Mutations at the interface between a nanobody and a fungal RNase III domain-containing protein

The target is an RNase III domain-containing protein from Aureobasidium pullulans. Its site combines a helical surface, bearing both hydrophobic and charged side chains, with an adjoining loop.

Target sequence: MLAPQHQAKVERIEAILHYKTRKPEKAYIWEALQVAGSGHNMIGGRNVPVGNKRLALPGDAVMPVPMIEHWYNQGGALVDWDRVRQHHLSDGNLARVAIATGLTAEINCNPRQIVQPSVRMAANLLEALIGAVWLDSDGDMEAIKTVMFALGFGDVVDPADPEPQNQA

Starting nanobody: QVQLVESGGGLVQAGGSLRLSCAASGFPGYILARGWYRQAPGKQRELVAAIFLNGRAYYADFVEGRFTISRGNAKNTVYLQMNSLSVEDTAVYYCATFTLTGSDVFDFYWGQGTQVTVSS

This is the structural model for those sequences.
């Protein structure tokens, strides 16, 4: 179980992402908040000496999938896919999203970085949070769509179906 | 060009209140976050409060519910309402603004600072 102050951080992240942790320990989202050297090397029975960097890998792999689906369903040209991916999934844009939504306020780092995080730290945080959702949800792509839509990727991701209702 | 204009500092008795203001103009891109930092003599500059583009606020632990950060109109004014002030709050308070220009040019701007002095 997380300490109350750490659980509160995870709950604030959940609110931003529009995602509720499904596993009891909230361990994946808490891991996503750790910069290497944060002092939390054991999380959920796992050794995490590089902080959130390992979680960023599944996040990086998963984020393009709902964007590719949207592109495919829109009849997108092959030549345009790489341009769309680069524009939306660049470190710069991922950092912009993480900062603008306030996700960076919850990261375990020095207080100066809450307003002025490095580009790589902010981008890694976002990727790690997507990876955490992917693992916590046991691969639920609709959860990923919900999160990406909540983060402002609605131009390139279809919204998740929120329980069979088709409203225009 | 880029301007951050702070106001509202001054001398106040312990237990009193002040409201700091910071007007921002001339930025070439998006304002992603605004904040207030403070620096007491001989100490490092430390974050007091921040407000993000989505409206979410952050406060340092030492604020203990005494301060509130807020935004004014769409003209990029940010406020810090400071209540129940104590001598430990004496510092120069700096407005800070974090911006993105284009897709990848991130910049951080400081104001000139406004002195807050709390007397016992």

All structures and outcomes here come from computational prediction, and none has been measured. Numbering is sequential along each chain and follows no antibody scheme.

In the starting model, the binder's CDR2 lies against target Ile16 and the stretch from Ala100 to Glu106. CDR1 and CDR3 meet around target Ile99, while CDR3 and the framework cover the target loop around Val115. Each candidate mutates the running best, which is initially this starting nanobody.

1. Tyr30Glu changes a CDR1 residue with no stable target contact, and Phe98Leu replaces a CDR3 ring touching target Ile99, Val115, Gln116 and Pro117. The candidate scores above the start and becomes the running best. Glu30 grazes target Arg96, Leu98 keeps target Ile99 and Val115, and binder Arg56 loses both its salt bridge to target Glu106 and its proximity to target Arg12. Charge complementarity near Arg96 may help, but neither mutation is tested alone.

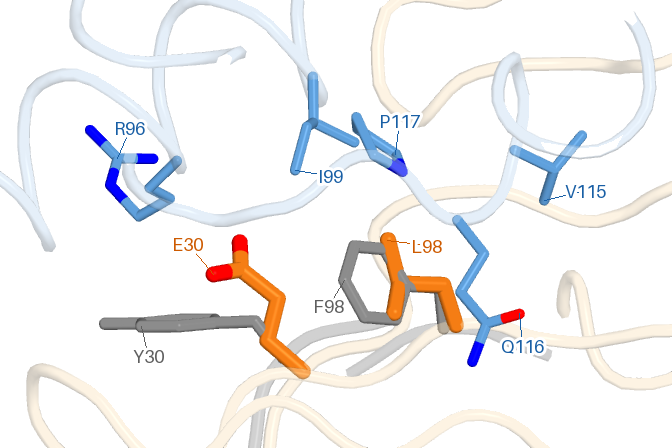
Tyr30Glu and Phe98Leu near target Arg96, Ile99 and Val115, with old side chains gray, new ones orange and target residues blue. In every panel, a dashed line is a polar contact in that particular model; the text goes by what most predictions agree on, which may be fewer bonds.

2. Phe52Tyr adds a hydroxyl to a CDR2 ring resting against target Gly102 and Ala105. The predicted effect is negative, so Phe52 stays. Tyrosine touches the same residues, and the contacts do not explain the loss.

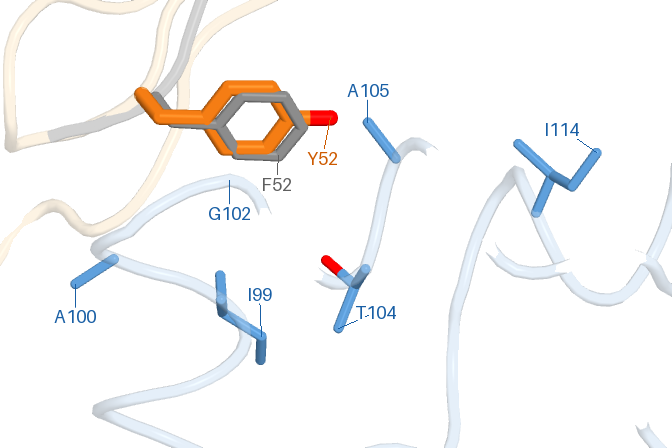
Phe52Tyr beside target Ile99, Gly102 and Ala105.

3. Phe108Ala removes a CDR3 ring contacting target Val115 and Gln116. Predicted affinity is essentially unchanged, and the running best stands. Ala108 retains Gln116, while binder Tyr37 gains a hydrogen bond to the Val115 backbone, suggesting that the ring is dispensable.

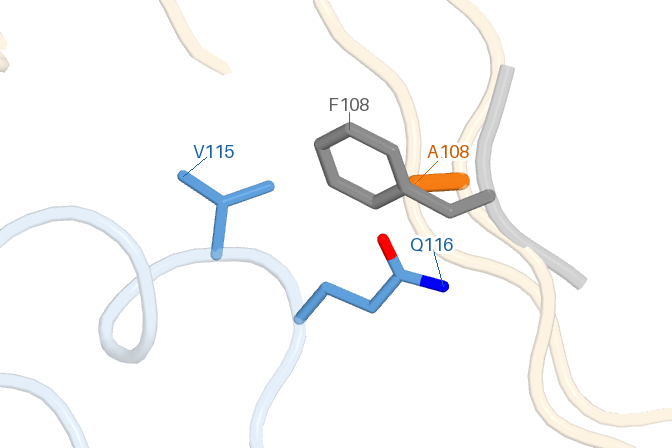
Phe108Ala with target Val115 and Gln116.

4. Phe106Leu and Phe108Leu replace two CDR3 rings, the first touching target Ile99 and Val119, the second Val115 and Gln116. The candidate scores about level with the running best and is not kept. Leu106 adds target Ser118, whereas Leu108 only brushes Gln116, so small effects may cancel.

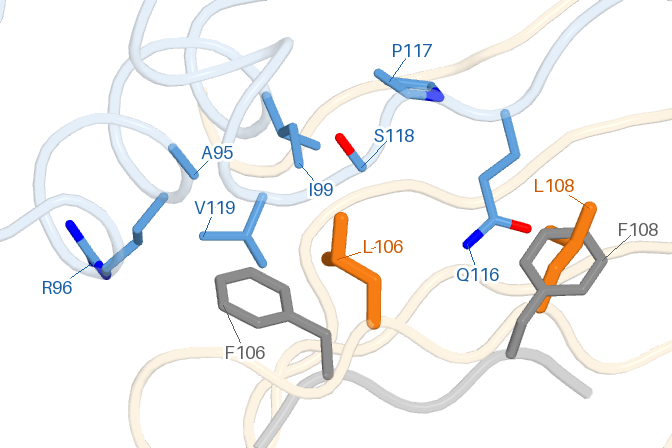
Phe106Leu and Phe108Leu near target Ile99, Gln116, Ser118 and Val119.

5. Leu32Asp alters a CDR1 residue lying against target Arg96 and Ile99, and Phe108Asn alters the contact with target Val115 and Gln116. The predicted loss is large, and both are discarded. The model cannot place this binder reliably, so its contacts are unknown. Since position 108 tolerates alanine, a charge beside hydrophobic Ile99 is the likelier cause, although it is not isolated.

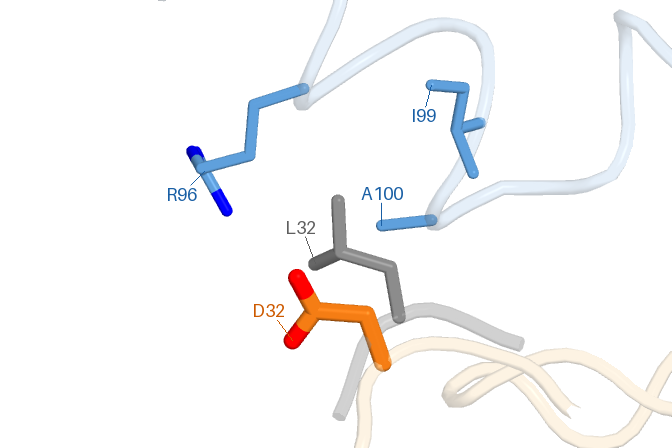
Leu32Asp laid onto the earlier design's pose, with target Arg96, Ile99 and Ala100.

6. Leu53Val, Arg56Leu and Phe108Ser change residues touching target Ala100, Ile16 and the Val115–Gln116 pair, respectively. The modelled interface deteriorates sharply, and none is retained. Val53 still meets Ala100, Leu56 adds target Gly102, and Ser108 hydrogen-bonds to the Val115 backbone. However, binder Asn54 loses its backbone hydrogen bond with target Ala100, which may signal a poorly seated CDR2.

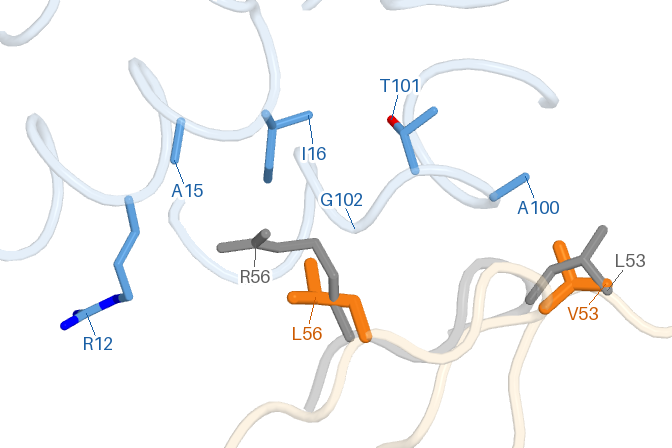
Leu53Val and Arg56Leu near target Ile16, Ala100 and Gly102.

7. Ala57Lys puts a charge at a CDR2 position with no persistent target contact. The predicted effect is neutral, and Ala57 remains. Lysine also finds no partner, probably because it lies too far from the target.

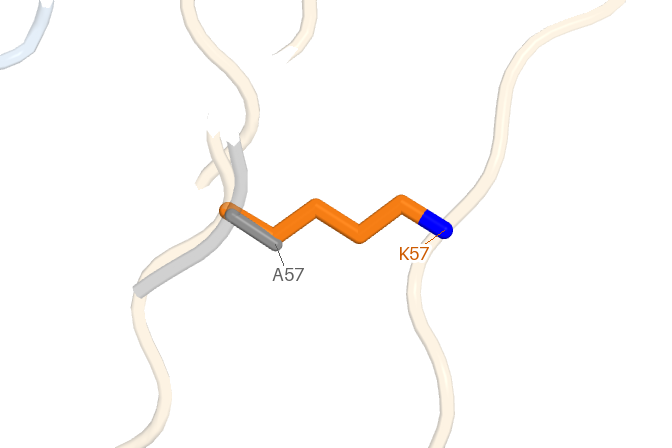
Ala57Lys, with no target residue close enough to draw.

8. Phe52Tyr, Arg56Tyr and Leu100Ile change the residues contacting target Gly102 and Ala105, target Ile16, and target Arg96, respectively. Predicted affinity rises, and all three enter the running best. Tyr52 additionally reaches target Ile99, and Ile100 keeps Arg96. Tyr56 lies against target Ile16 and Gly102 and hydrogen-bonds to Glu106. That pairing of ring and hydroxyl is a plausible source of the gain, given that Phe52Tyr alone is unfavorable, but this candidate cannot separate the three.

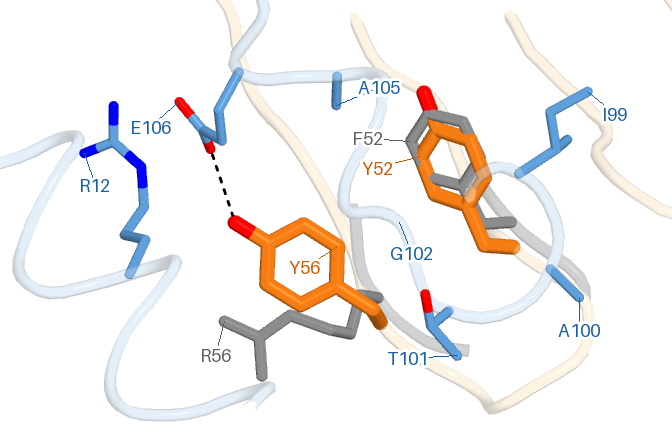
Phe52Tyr and Arg56Tyr with target Ile99, Gly102, Ala105 and Glu106.

9. Phe106Leu replaces a ring that now touches target Ala95, Arg96, Ile99 and Val119. The result is a predicted gain, and the mutation is carried forward. Leu106 contacts target Ile99, Ser118 and Val119, and binder Asp104 also reaches Val119. The smaller side chain may let CDR3 settle more closely, although the level result of candidate 4 suggests that this depends on the surrounding sequence.

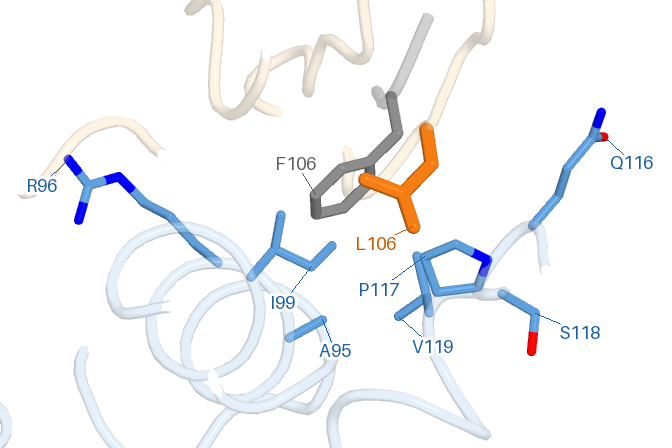
Phe106Leu among target Ala95, Arg96, Ile99, Ser118 and Val119.

10. Asn54Ser shortens a CDR2 residue that touches target Ala100 and Thr101 and shares a backbone hydrogen bond with Ala100. Predicted affinity holds steady, so Asn54 stays. Serine preserves that bond and trades the packing for another hydrogen bond to the Ala100 backbone, apparently an even exchange.

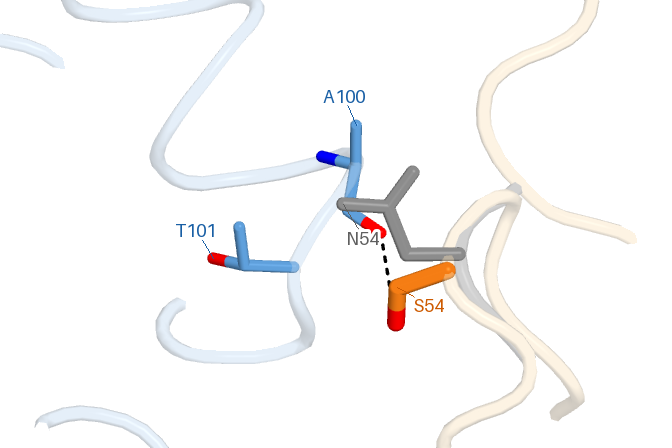
Asn54Ser beside target Ala100 and Thr101.

11. Ala33Glu introduces an acid at a CDR1 position that does not consistently touch the target. The candidate scores far below the running best and is dropped. Glu33 gains no stable partner, and binder Tyr52 loses target Ile99. The larger, charged side chain may disturb the packing of its neighbors.

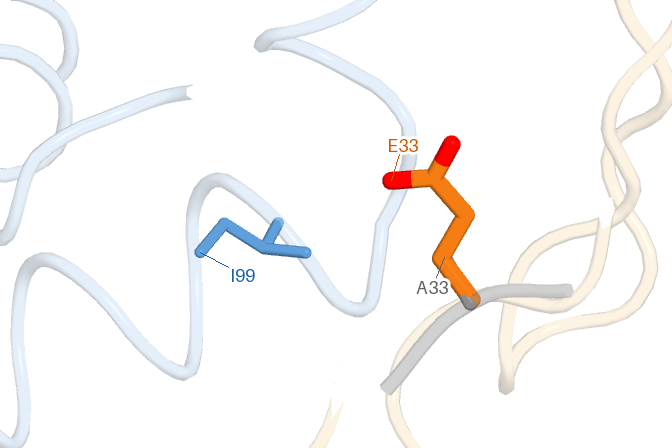
Ala33Glu near target Ile99.

12. Asn54Ser, at the contact with target Ala100 and Thr101, is paired with Ala57Thr, at a position away from the target. There is no clear predicted change, and neither is adopted. Ser54 bonds to Ala100 as before and Thr57 remains unengaged, consistent with tolerance at both positions.

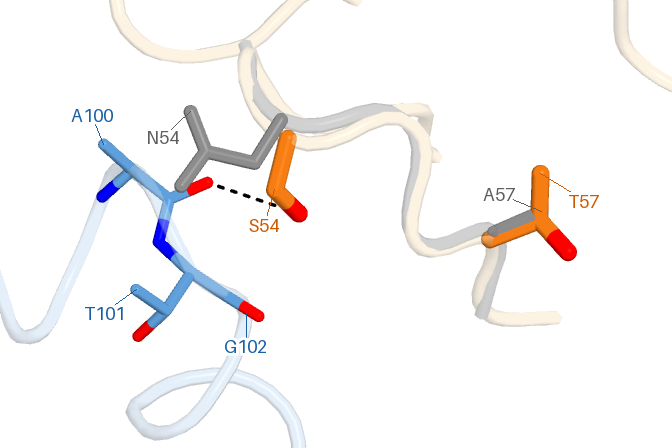
Asn54Ser and Ala57Thr with target Ala100, Thr101 and Gly102.

13. Ala57Thr and Phe108Leu change a non-contacting residue and a ring that now touches only target Gln116. The candidate roughly ties with the running best, which is retained. Thr57 stays free, Leu108 keeps Gln116, and the backbone of binder Leu106 gains a hydrogen bond to that glutamine. An aromatic ring again seems unnecessary at 108.

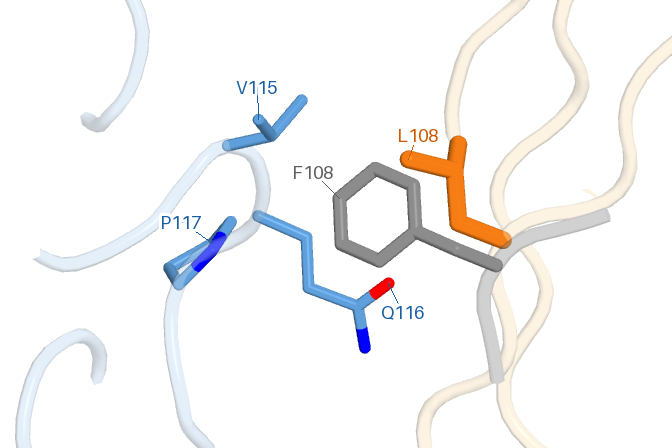
Phe108Leu beside target Val115, Gln116 and Pro117.

14. Tyr56Trp enlarges the ring that contacts target Ile16 and Gly102 and hydrogen-bonds to Glu106. Predicted affinity falls steeply, and Tyr56 is kept. Of those partners, tryptophan retains only Ile16. Aromatic bulk apparently cannot replace tyrosine's fit and hydroxyl, even with new contacts elsewhere to target Thr101 and Val115.

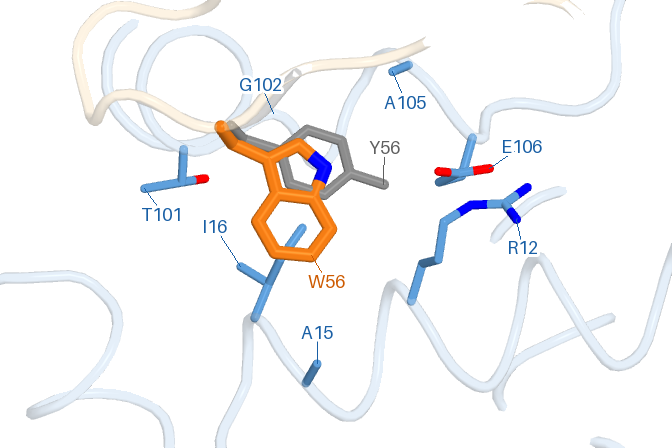
Tyr56Trp near target Ile16, Gly102 and Glu106.

15. Ala33Glu and Ala57Thr together replace two alanines without lasting target contacts. The modelled interface deteriorates, and the pair is rejected. Glu33 skims target Ile99 and Thr57 remains free, while binder Tyr52 loses Ile99 and binder Tyr56 loses its bond to target Glu106. Candidate 11 points to the glutamate as the likely cause.

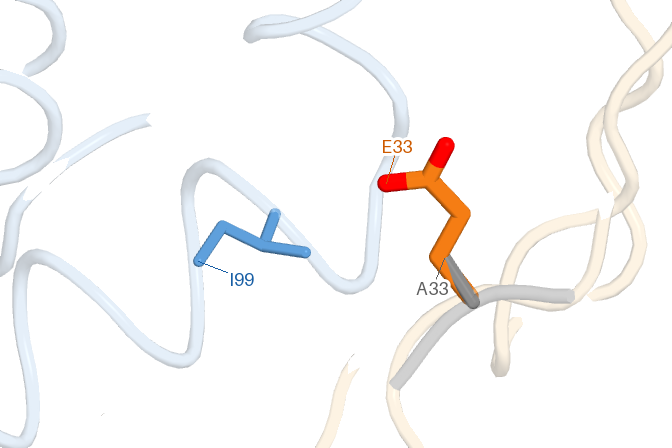
Ala33Glu beside target Ile99.

16. Tyr56Arg restores the starting residue in place of the tyrosine that engages target Ile16, Gly102 and Glu106. A large predicted loss follows, leaving the running best unchanged. Arginine keeps only Ile16, while binder Tyr52 and Asn54 lose their packing against target Ile99 and Ala100, respectively. This reversion isolates the value of Tyr56, which may steady CDR2 while avoiding a positive charge near target Arg12.

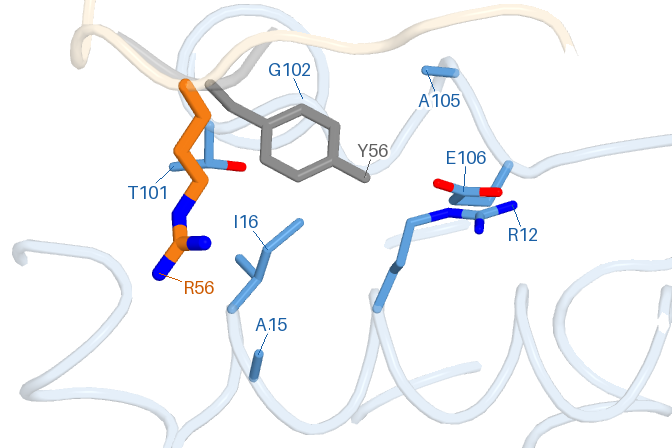
Tyr56Arg with target Arg12, Ile16, Gly102 and Glu106.

The overall best is candidate 9, which carries Tyr30Glu, Phe52Tyr, Arg56Tyr, Phe98Leu, Leu100Ile and Phe106Leu. It scores far above the start, and its interface is predicted with confidence.

Final nanobody: QVQLVESGGGLVQAGGSLRLSCAASGFPGEILARGWYRQAPGKQRELVAAIYLNGYAYYADFVEGRFTISRGNAKNTVYLQMNSLSVEDTAVYYCATLTITGSDVLDFYWGQGTQVTVSS

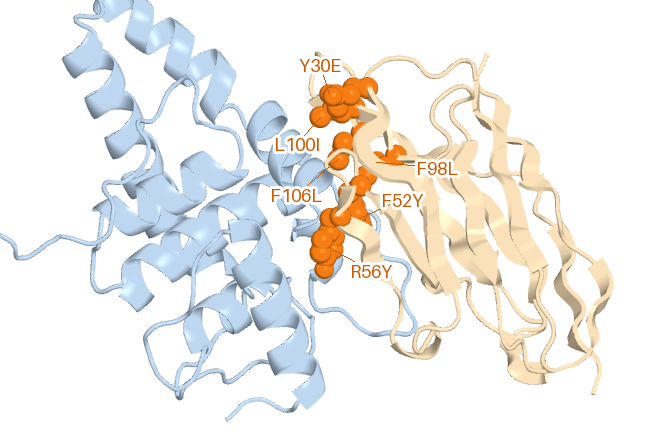
The final complex, with the target pale blue, the binder pale orange and side chains that differ from the start as orange spheres.

Against this target, the predictions favor a binder that surrounds target Ile99 with hydrophobic side chains, here leucines at 32, 98 and 106 and the ring at 52. The clearest preference is for tyrosine at binder position 56, spanning target Ile16, Gly102 and Glu106. In the final model, binder Glu30 forms a salt bridge with target Arg96 and binder Ile100 rests against the same arginine, though neither contribution is isolated. Binder position 54 accepts asparagine or serine, both of which keep the backbone bond to target Ala100, and positions 57 and 108 tolerate varied side chains.

The predictions disfavor glutamate at binder position 33, tryptophan or arginine at 56, and probably an acid at 32. Tyrosine at 52 is unfavorable when introduced alone and is supported only alongside Tyr56 and Ile100.